Side-chain replacements in an antibody Fv against an ArsR family regulator

The starting design was an antibody Fv modelled against helices and adjoining loops of an ArsR family transcriptional regulator from Betaproteobacteria. None of these binders was made or assayed; all structures and binding effects were computed.

Target sequence: MSIARRIAEADRRRAILAALSISAAYTLPERALRAQVEGIGYALSLDVLRADIAWLAEIGLVERAEMDDVSLTDRGLDIVLGRAQVPGVRRPEPGEL

Starting design: VH: QVQLQESGPGLVKPSETLSLTCTVSGFSVDTYFSHWVRQAPGKGLEWLGVIHKEDFIVYNTPFTSRLTISVDTSKNQFSLKLSSVTAADTAVYYCARSLAGALDHWGQGTLVTVSS VL: EIVLTQSPDFQSVTPKEKVTITCRASQSVSRMLHWYQQKPDQSPKLLIKHASTLQSGIPSRFSGSGSGTDFTLTINSLEAEDAATYYCQQNYSLQWTFGQGTKLEIK

Predicted complex (target, then binder):
Amino acid sequence: MSIARRIAEADRRRAILAALSISAAYTLPERALRAQVEGIGYALSLDVLRADIAWLAEIGLVERAEMDDVSLTDRGLDIVLGRAQVPGVRRPEPGEL
Amino acid sequence: QVQLQESGPGLVKPSETLSLTCTVSGFSVDTYFSHWVRQAPGKGLEWLGVIHKEDFIVYNTPFTSRLTISVDTSKNQFSLKLSSVTAADTAVYYCARSLAGALDHWGQGTLVTVSS
Amino acid sequence: EIVLTQSPDFQSVTPKEKVTITCRASQSVSRMLHWYQQKPDQSPKLLIKHASTLQSGIPSRFSGSGSGTDFTLTINSLEAEDAATYYCQQNYSLQWTFGQGTKLEIK
């Protein structure tokens, strides 16, 4: 897998977590989450979004709820805030927080 | 159909390296997270580690110094190496895949015995 | 490490009765708790994912509930084929763990 693709995936995954982190109860419906991530500049299909959500859920950073809601976990919030890091999710840049 | 199958030597001498391969079919090894889990005779399940592509690897902490998990996408396989084995490493070894944190498909398991 | 403690370790049960198995986590795992069935000499089989979602192909007599630290697997009308060992598992942390198992036998 190319380094450019890994960077792009890590960047997009962080955008998903960040969008959830500023949302009420850290939760968004799937389509609203897609719209917010696209508004930041990440064009993605619903299938790609669903793959990213599954990946993030795999390692405990988000979870699904009823009605296609996606919620940020306490661990996911720590990643957004730079209190922790994991492979596959971009760390915050200086001044980003 | 989705299948995972373990293969490798069933007998390993103490202090040597246990080596297993999981061959998957019905899906690409790059699509899902790939896990190794073991079960000593009469005991419970013990998670060993996970790999997703070559850039995401996590080992169960006690095994960090002895365990290597790798993937070969071209062969649709992932592998386990456990060095410096003792009798305590005698177990049935399972490969499995996960989706959203749940291990939804498992291999049939292979018994590895560590004996002088 | 998140420790999952199951209760009971062992239970002898009568067919047609309701059976309840519990799993307690040492810290919150949200709903990231899954249940497996393992029959003698077989691989584990996923029963319930994400605390309460029944896996495709699993009989509806199985159900799961709970969130946070306390989780329950219920078999509403036990059948003879349900004699097995049951495990819970969490993926909330990167260090995945299983409970120690609950063995059900038929009286």
């Amino acid at each position: 897998m190319s380094i450019a693709r890994r960077i792009a995936e890590a960047d997009r995954r962080r955008a998903i977590l960040a969008a959830l982190s500023i949302s009420a109860a850290y939760t968004l419906p799937e389509r609203a989450l897609r719209a917010q991530v696209e508004g930041i500049g990440y064009a993605l299909s619903l299938d790609v979004l669903r793959a990213d959500i599954a990946w993030l859920a795999e390692i405990g950073l988000v979870e699904r709820a009823e009605m296609d809601d996606v919620s940020l976990t306490d661990r996911g919030l720590d990643i957004v805030l730079g209190r922790a890091q994991v492979p596959g999710v971009r760390r915050p840049e200086p001044g980003e927080l | 159909q989705v299948q995972l199958q373990e293969s490798g030597p069933g007998l390993v001498k103490p202090s040597e390296t246990l080596s297993l391969t999981c061959t998957v079919s019905g899906f690409s090894v790059d699509t899902y997270f790939s896990h190794w889990v073991r079960q000593a005779p009469g005991k419970g399940l013990e998670w060993l580690g996970v790999i997703h592509k070559e850039d995401f690897i996590v080992y169960n902490t006690p095994f960090t110094s002895r365990l290597t998990i790798s993937v070969d996408t071209s062969k649709n396989q992932f592998s386990l190496k456990l060095s410096s084995v003792t009798a305590a490493d005698t177990a049935v070894y399972y490969c499995a895949r996960s989706l959203a944190g749940a291990l939804d498909h498992w291999g049939q398991g292979t018994l590895v015995t560590v004996s002088s | 490490e998140i420790v999952l403690t199951q209760s009971p370790d062992f239970q002898s049960v009568t067919p047609k009765e309701k059976v309840t198995i519990t799993c307690r986590a040492s810290q919150s795992v949200s709903r990231m708790l899954h249940w497996y069935q393992q029959k003698p000499d077989q691989s584990p089989k996923l029963l319930i994912k994400h605390a309460s979602t029944l896996q495709s192909g699993i009989p509806s007599r199985f159900s799961g509930s709970g969130s946070g630290t306390d989780f329950t697997l219920t078999i509403n009308s036990l059948e003879a084929e349900d004699a097995a060992t049951y495990y819970c598992q969490q993926n909330y942390s990167l260090q995945w763990t299983f409970g120690q198992g609950t063995k059900l036998e038929i009286k």

Residues are numbered sequentially along each chain, not by an antibody convention. The third heavy-chain loop hydrogen-bonded to target Glu58 through the side chain of Ser98 and the backbone of Ala100 and Gly101, while light Asn91 bonded to the backbone of target Ala57 and Glu58. On the same helix, target Trp55 and Ile59 met a patch formed by heavy Phe33, His52 and Phe56 and light Leu94. On one flank, heavy Lys53 and Asp55 reached target Met1 and Arg6. On the other, light Ser30, Met32 and Tyr92 covered target Gly60, Glu63, Thr73 and Arg75. Each mutant was made from, and compared with, the best design so far, called the incumbent.

1. Predicted affinity after light S30Q and M32L stood above that of the starting design. Light Ser30 had hydrogen-bonded to target Glu63; the longer glutamine instead lay against target Thr73 and Asp74 and bonded to the Asp74 backbone. Light Leu32 kept methionine's contacts with target Gly60 and Glu63. Either replacement could have supplied the gain, and both were carried forward.

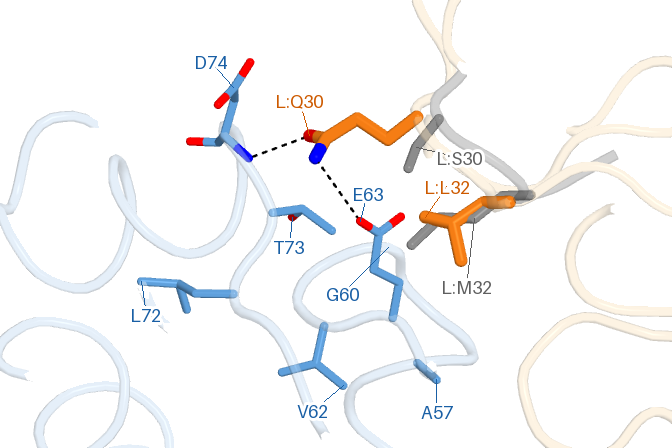
Light M32L and S30Q, with old side chains in gray, new ones in orange, and target residues including Gly60, Glu63, Thr73 and Asp74 in blue. Here and below, any dashes link polar atoms that lie close in one sampled model; only those that persist from model to model count as bonds in the text.

2. With heavy S98E and light S52G, the computed binding outlook was strongly negative. Heavy Ser98 had hydrogen-bonded to target Glu58, whereas light Ser52 had made no lasting contact. The mutant could not be placed reliably on the target. A larger side chain, acidic as well, may have fitted poorly beside Glu58. The incumbent stayed.

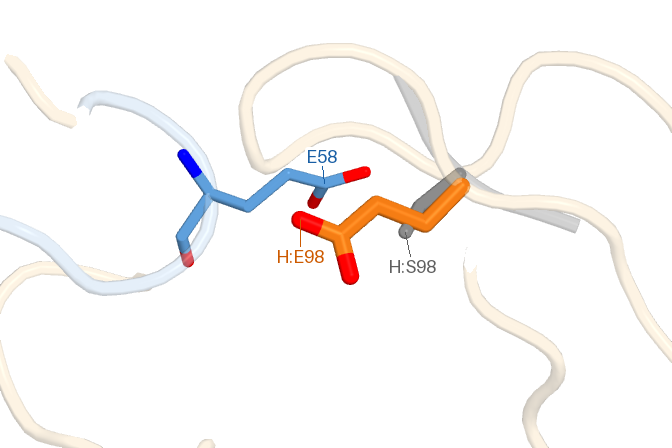
Heavy S98E beside target Glu58, with the mutant laid onto the earlier design's pose.

3. For heavy D55E with light Q30S, predicted binding was roughly steady. Heavy Glu55 kept the salt bridge to target Arg6 and touched Met1, but approached the like charge of target Glu9. Light Ser30 lost the bond to the target Asp74 backbone and only grazed Glu63 and Thr73. The effects may have cancelled, or both may have been small. Neither replacement was kept.

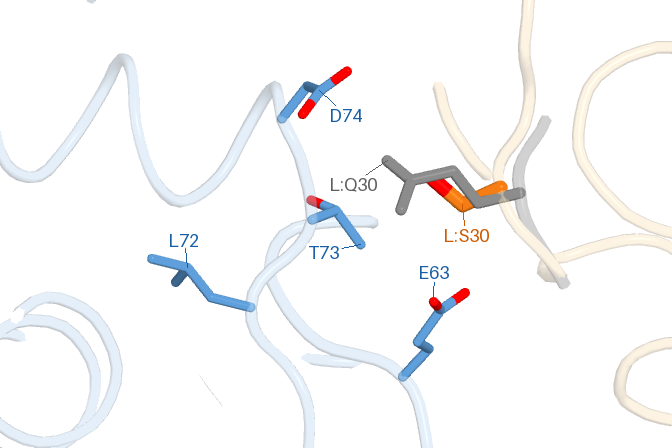
Light Q30S near target Glu63, Thr73 and Asp74.

4. Under light Q30L and R31N, modelled affinity moved sharply downward. Light Gln30 had bonded to the target Asp74 backbone, and light Arg31 had rested against target Glu63 while bonding to it through the main chain. A leucine side chain cannot hydrogen-bond, but without a dependable model of the complex the cause remained uncertain. The mutant was set aside.

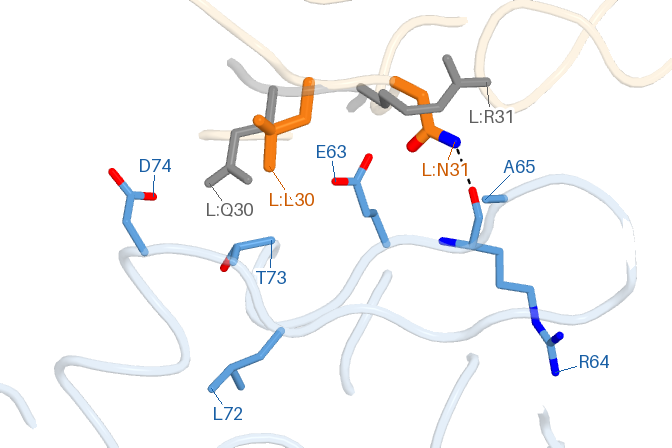
Light Q30L and R31N with target Glu63, Arg64, Thr73 and Asp74.

5. Computed affinity after heavy A100Y and light Y92K stood above the incumbent's. Heavy Tyr100 retained alanine's backbone bond to target Glu58 and spread its ring over target Ile53, Ala54, Ala57 and Arg64. Light Lys92 held target Arg75 much as tyrosine had. Light His50 gained contact with target Ala65, while light Arg31 stopped resting on Glu63. Covering more of the helix's nonpolar surface was the likeliest benefit, although it was not isolated. Both replacements entered the incumbent.

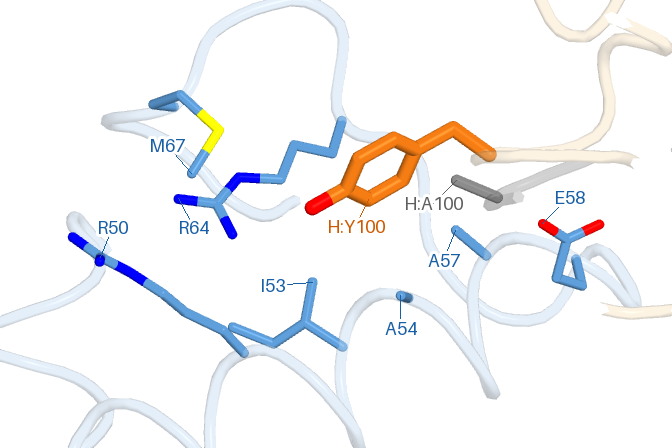
Heavy A100Y among target Ile53, Ala54, Ala57, Glu58 and Arg64.

6. The predicted binding outlook for light L94D and W96L was negative. Light Asp94 still touched target Ile59, but set a charge against a hydrocarbon side chain, probably at a cost in lost hydration. Light Leu96 lacked tryptophan's faint contact with target Glu58. The heavy chain's contacts also shifted: Phe33 exchanged target Ile59 for Ala54, and His35 gained a bond to target Glu58 as Leu99 lost one. The incumbent was retained.

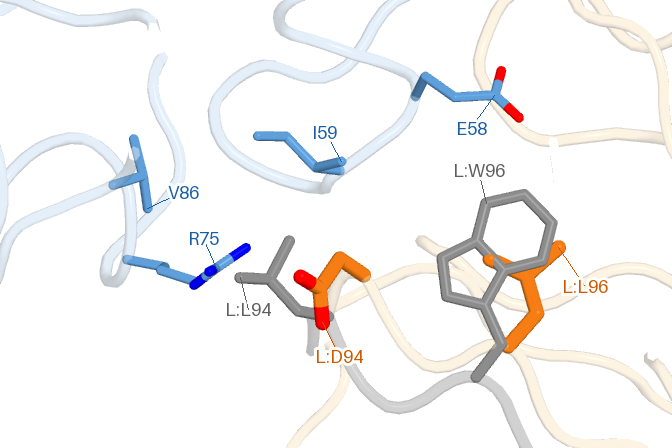
Light L94D and W96L with target Glu58, Ile59, Arg75 and Val86.

7. For heavy Y100R with light T53M, expected binding was much lower. Heavy Arg100 kept the backbone bond to target Glu58 but no longer covered Ile53 and Ala54, and it brought positive charge near target Arg64. Light residue 53 merely brushed target Glu66 in place of Ala65, and light His50 lost Ala65 too. Poorer coverage of the helix plausibly contributed, and both replacements were dropped.

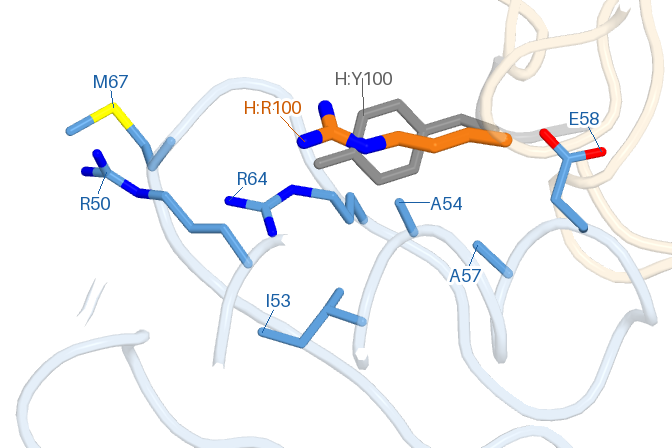
Heavy Y100R with target Ile53, Ala54, Ala57 and Arg64.

8. Under light R31K and L94F, predicted affinity fell steeply. Light Phe94 reached beyond target Ile59 to Leu61, Arg75 and Val86. However, light Lys92 lost its backbone bond and packing with target Arg75, and light Lys31 lost the backbone bond to target Glu63. The added hydrophobic contact apparently did not repay those losses, and the incumbent remained.

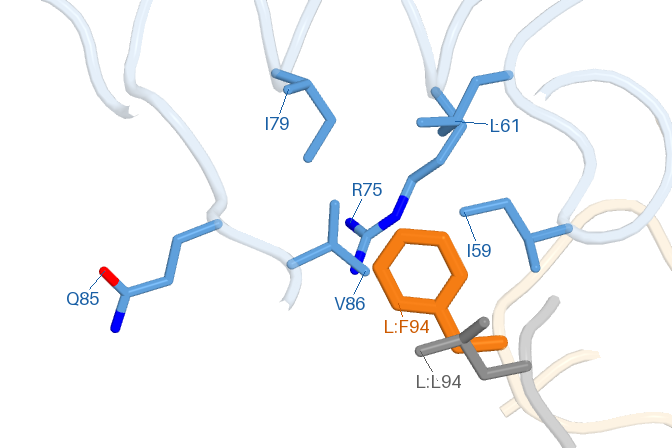
Light L94F among target Ile59, Leu61, Arg75 and Val86.

9. Modelled affinity after light Q30G and N91H stood far below the incumbent's. Glycine gave up the contacts with target Thr73 and Asp74, while neighboring light Arg31 and Leu32 lost their holds on target Glu63 and Gly60, respectively. Light His91 still bonded to the backbone of target Ala57 but only leaned on Glu58. Hydrogen bonds lost from both loops probably mattered. Neither replacement was kept.

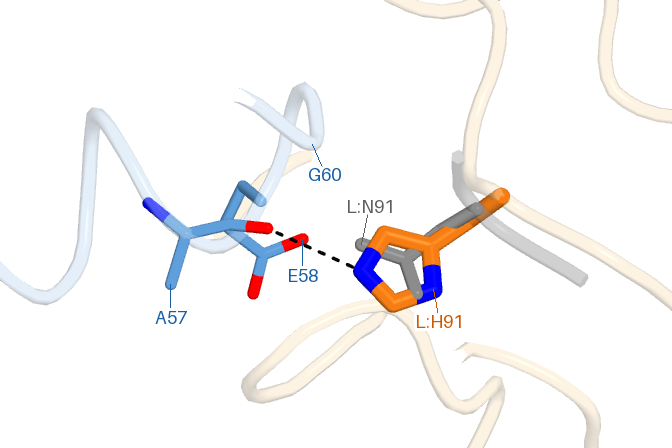
Light N91H beside target Ala57, Glu58 and Gly60.

10. With heavy F33Y and Y100F, the computed outlook for binding was decidedly poor. One replacement added a hydroxyl to a ring that had nestled against target Trp55, Glu58 and Ile59; the other removed one from the ring over target Ile53, Ala54, Ala57 and Arg64. No trustworthy arrangement of the complex emerged, so contacts could not show which mattered. The incumbent stood.

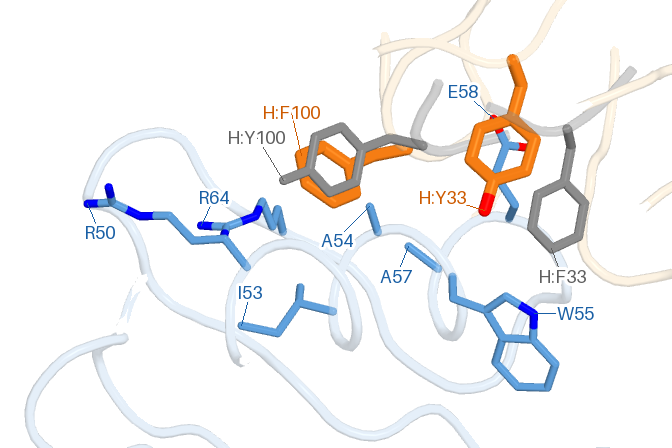
Heavy F33Y and Y100F with target Ile53, Ala54, Trp55, Glu58 and Arg64.

11. For heavy D55N with light L32I, predicted binding was lower. Neutral heavy Asn55 touched target Arg6 and removed a like charge from near Glu9, though heavy Lys53 lost target Met1. Light Ile32 kept target Glu63 but lost Gly60, perhaps because isoleucine branches closer to the backbone than leucine does. A new bond from light Gln30 to target Glu63 evidently did not compensate, and the mutant was discarded.

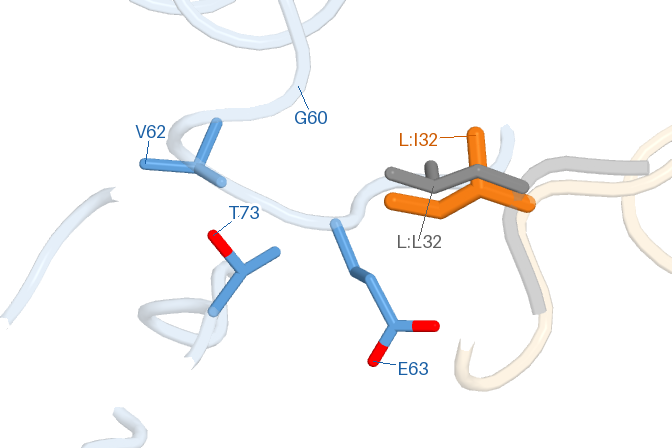
Light L32I near target Gly60, Val62, Glu63 and Thr73.

12. Under light V29H and W96N, expected affinity moved far downward. Light Val29 and Trp96 had only skimmed target Glu63 and Glu58, respectively, and the mutant's placement was uncertain, so contacts did not explain the result. Such residues often support loop shape and chain pairing, which may have suffered. The incumbent was unchanged.

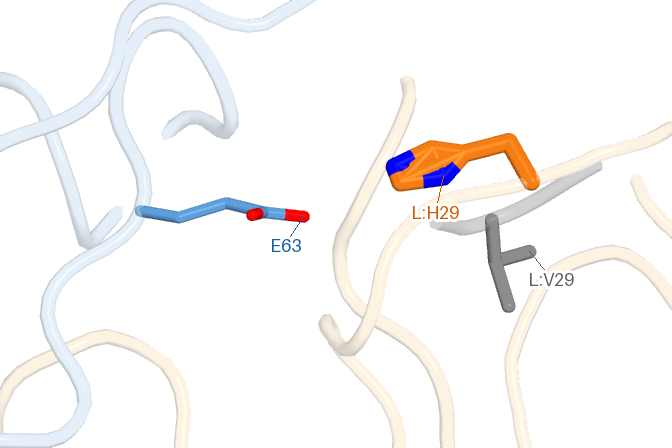
Light V29H near target Glu63, with the mutant superimposed on the earlier design's pose.

13. Predicted affinity after heavy S98Y and L99R stood far below that of the incumbent. Both original residues had hydrogen-bonded to target Glu58, serine through its side chain and leucine through its backbone. No reliable bound structure was obtained, but the bulkier pair might have crowded the loop around that glutamate. Neither was carried forward.

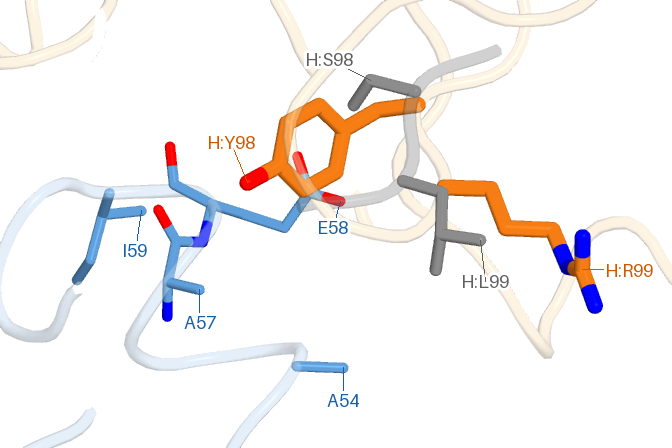
Heavy S98Y and L99R laid onto the earlier design's pose, with target Ala54, Ala57, Glu58 and Ile59.

14. The modelled binding outlook for heavy H52N and S98R was strongly negative. Heavy His52 had made only glancing contact with target Trp55 in the incumbent, while heavy Ser98 had bonded to Glu58. Arginine could in principle pair with that glutamate, yet the mutant found no convincing position. Size may have counted for more than charge, although H52N could also have contributed. The incumbent stayed.

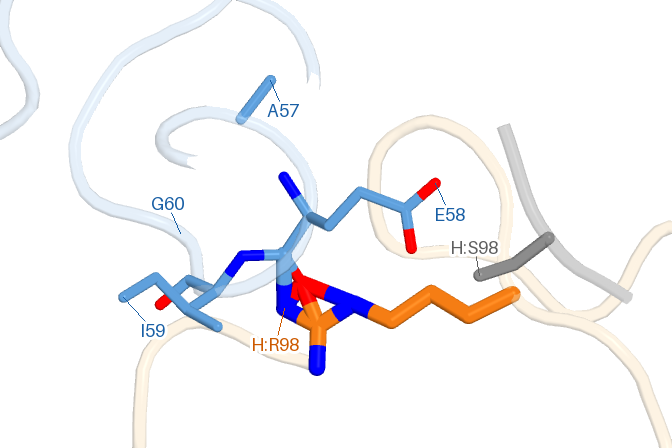
Heavy S98R with target Ala57, Glu58, Ile59 and Gly60.

15. For heavy K53R with light K92Y, computed binding was higher. Heavy Arg53 kept contact with target Met1 and formed a salt bridge with Glu9, despite lying near target Arg5 and Arg13. The restored light Tyr92 preserved the packing and main-chain bond to target Arg75 and added a bond to that residue's backbone. Either new polar interaction could have helped, and this mutant became the incumbent.

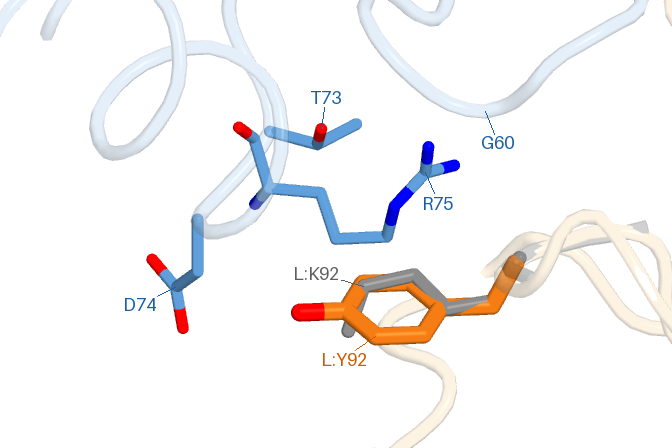
Light K92Y beside target Gly60, Thr73, Asp74 and Arg75.

16. Under light Q30E and L32S, predicted affinity dropped sharply. Light Glu30 kept the bond to the target Asp74 backbone but placed negative charge near both Glu63 and Asp74. Light Ser32 traded leucine's packing against target Gly60 and Glu63 for a hydrogen bond to Glu63, and light Tyr92 lost its own backbone's bond to target Arg75. Repulsion and lost packing were both plausible causes. The mutant was set aside.

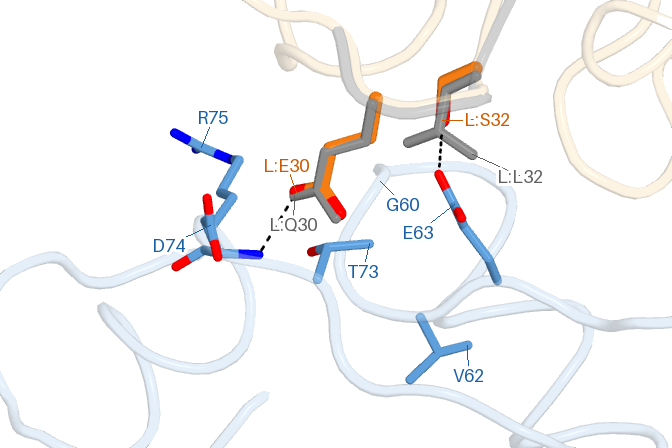
Light Q30E and L32S with target Gly60, Glu63, Asp74 and Arg75.

17. Expected affinity after heavy L99M and Y100R stood below the incumbent's. Both positions kept their backbone bonds to target Glu58, but arginine again left target Ile53 and Ala54 uncovered, and light Leu32 lost contact with target Glu63. A second decline with Y100R, alongside a different partner, strengthened the inference that tyrosine's coverage mattered. The incumbent was retained.

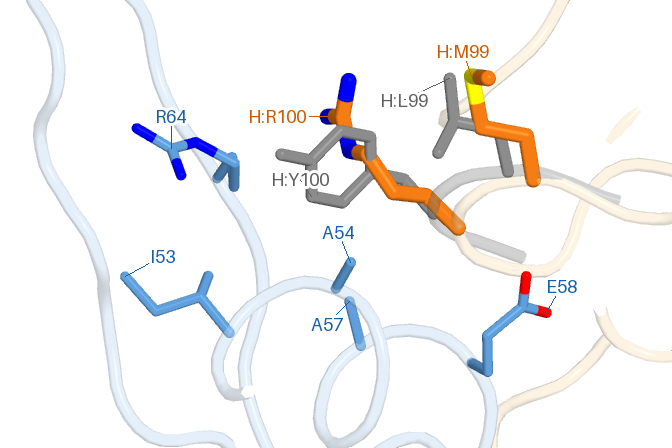
Heavy L99M and Y100R with target Ile53, Ala54, Glu58 and Arg64.

18. With heavy R53G and S98F, the predicted binding outlook was very unfavorable. Glycine removed the side chain that had reached target Met1 and Glu9, and phenylalanine put a large ring where serine had bonded to target Glu58. The complex could not be modelled with confidence, so either change might have been responsible. Neither was kept.

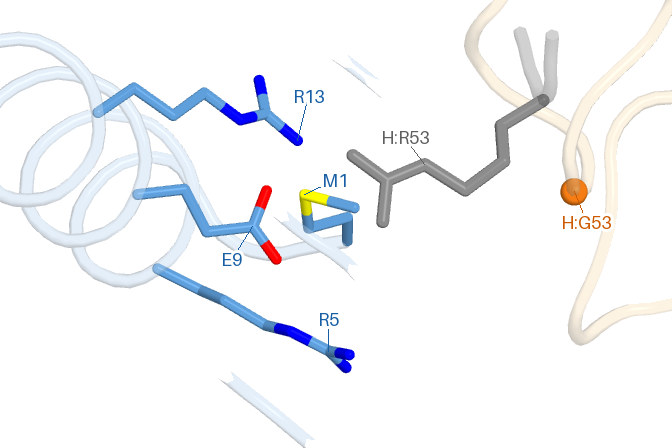
Heavy R53G near target Met1, Arg5, Glu9 and Arg13.

The best design overall was mutant 15, which differed from the start by heavy K53R and A100Y and light S30Q and M32L. Its interface was modelled with confidence, and its predicted binding was far better than that of the starting design.

Final design: VH: QVQLQESGPGLVKPSETLSLTCTVSGFSVDTYFSHWVRQAPGKGLEWLGVIHREDFIVYNTPFTSRLTISVDTSKNQFSLKLSSVTAADTAVYYCARSLYGALDHWGQGTLVTVSS VL: EIVLTQSPDFQSVTPKEKVTITCRASQSVQRLLHWYQQKPDQSPKLLIKHASTLQSGIPSRFSGSGSGTDFTLTINSLEAEDAATYYCQQNYSLQWTFGQGTKLEIK

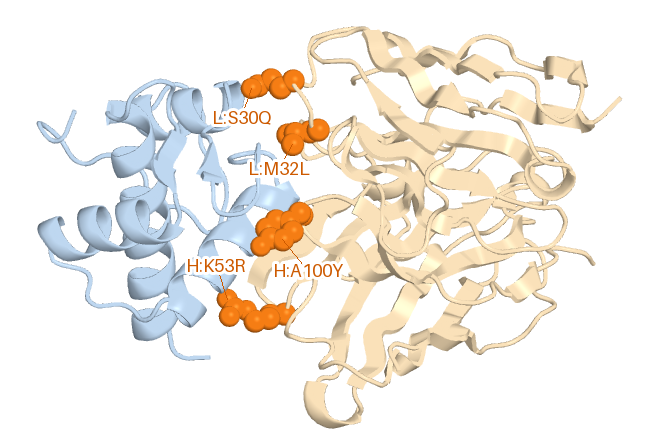
The whole final complex, with the target in pale blue, the binder in pale orange and the side chains that differ from the start as orange spheres.

The predictions favored a binder that surrounded target Glu58 with hydrogen bonds, from a small serine at heavy 98, the backbone of heavy residues 99 to 101, and an asparagine at light 91. Around that center they favored broad nonpolar coverage: heavy Tyr100 over target Ile53, Ala54 and Ala57, heavy Phe33 and Phe56 over target Trp55 and Ile59, and a moderately sized leucine at light 94. On the flanks, the preferred combination had a neutral glutamine at light 30 reaching the target Asp74 backbone, leucine at light 32 against target Gly60, tyrosine at light 92 against target Arg75, and arginine at heavy 53 paired with target Glu9.

Because replacements came in pairs, these individual preferences remained inferences. The most consistent warning was against enlarging heavy 98, since every such mutant fared far worse in the predictions, whether the new side chain was acidic, basic or aromatic. The predictions also disfavored mutants with arginine at heavy 100, negative charge at light 30, charge or extra bulk at light 94, or loss of the tryptophan at light 96, even though that residue scarcely met the target.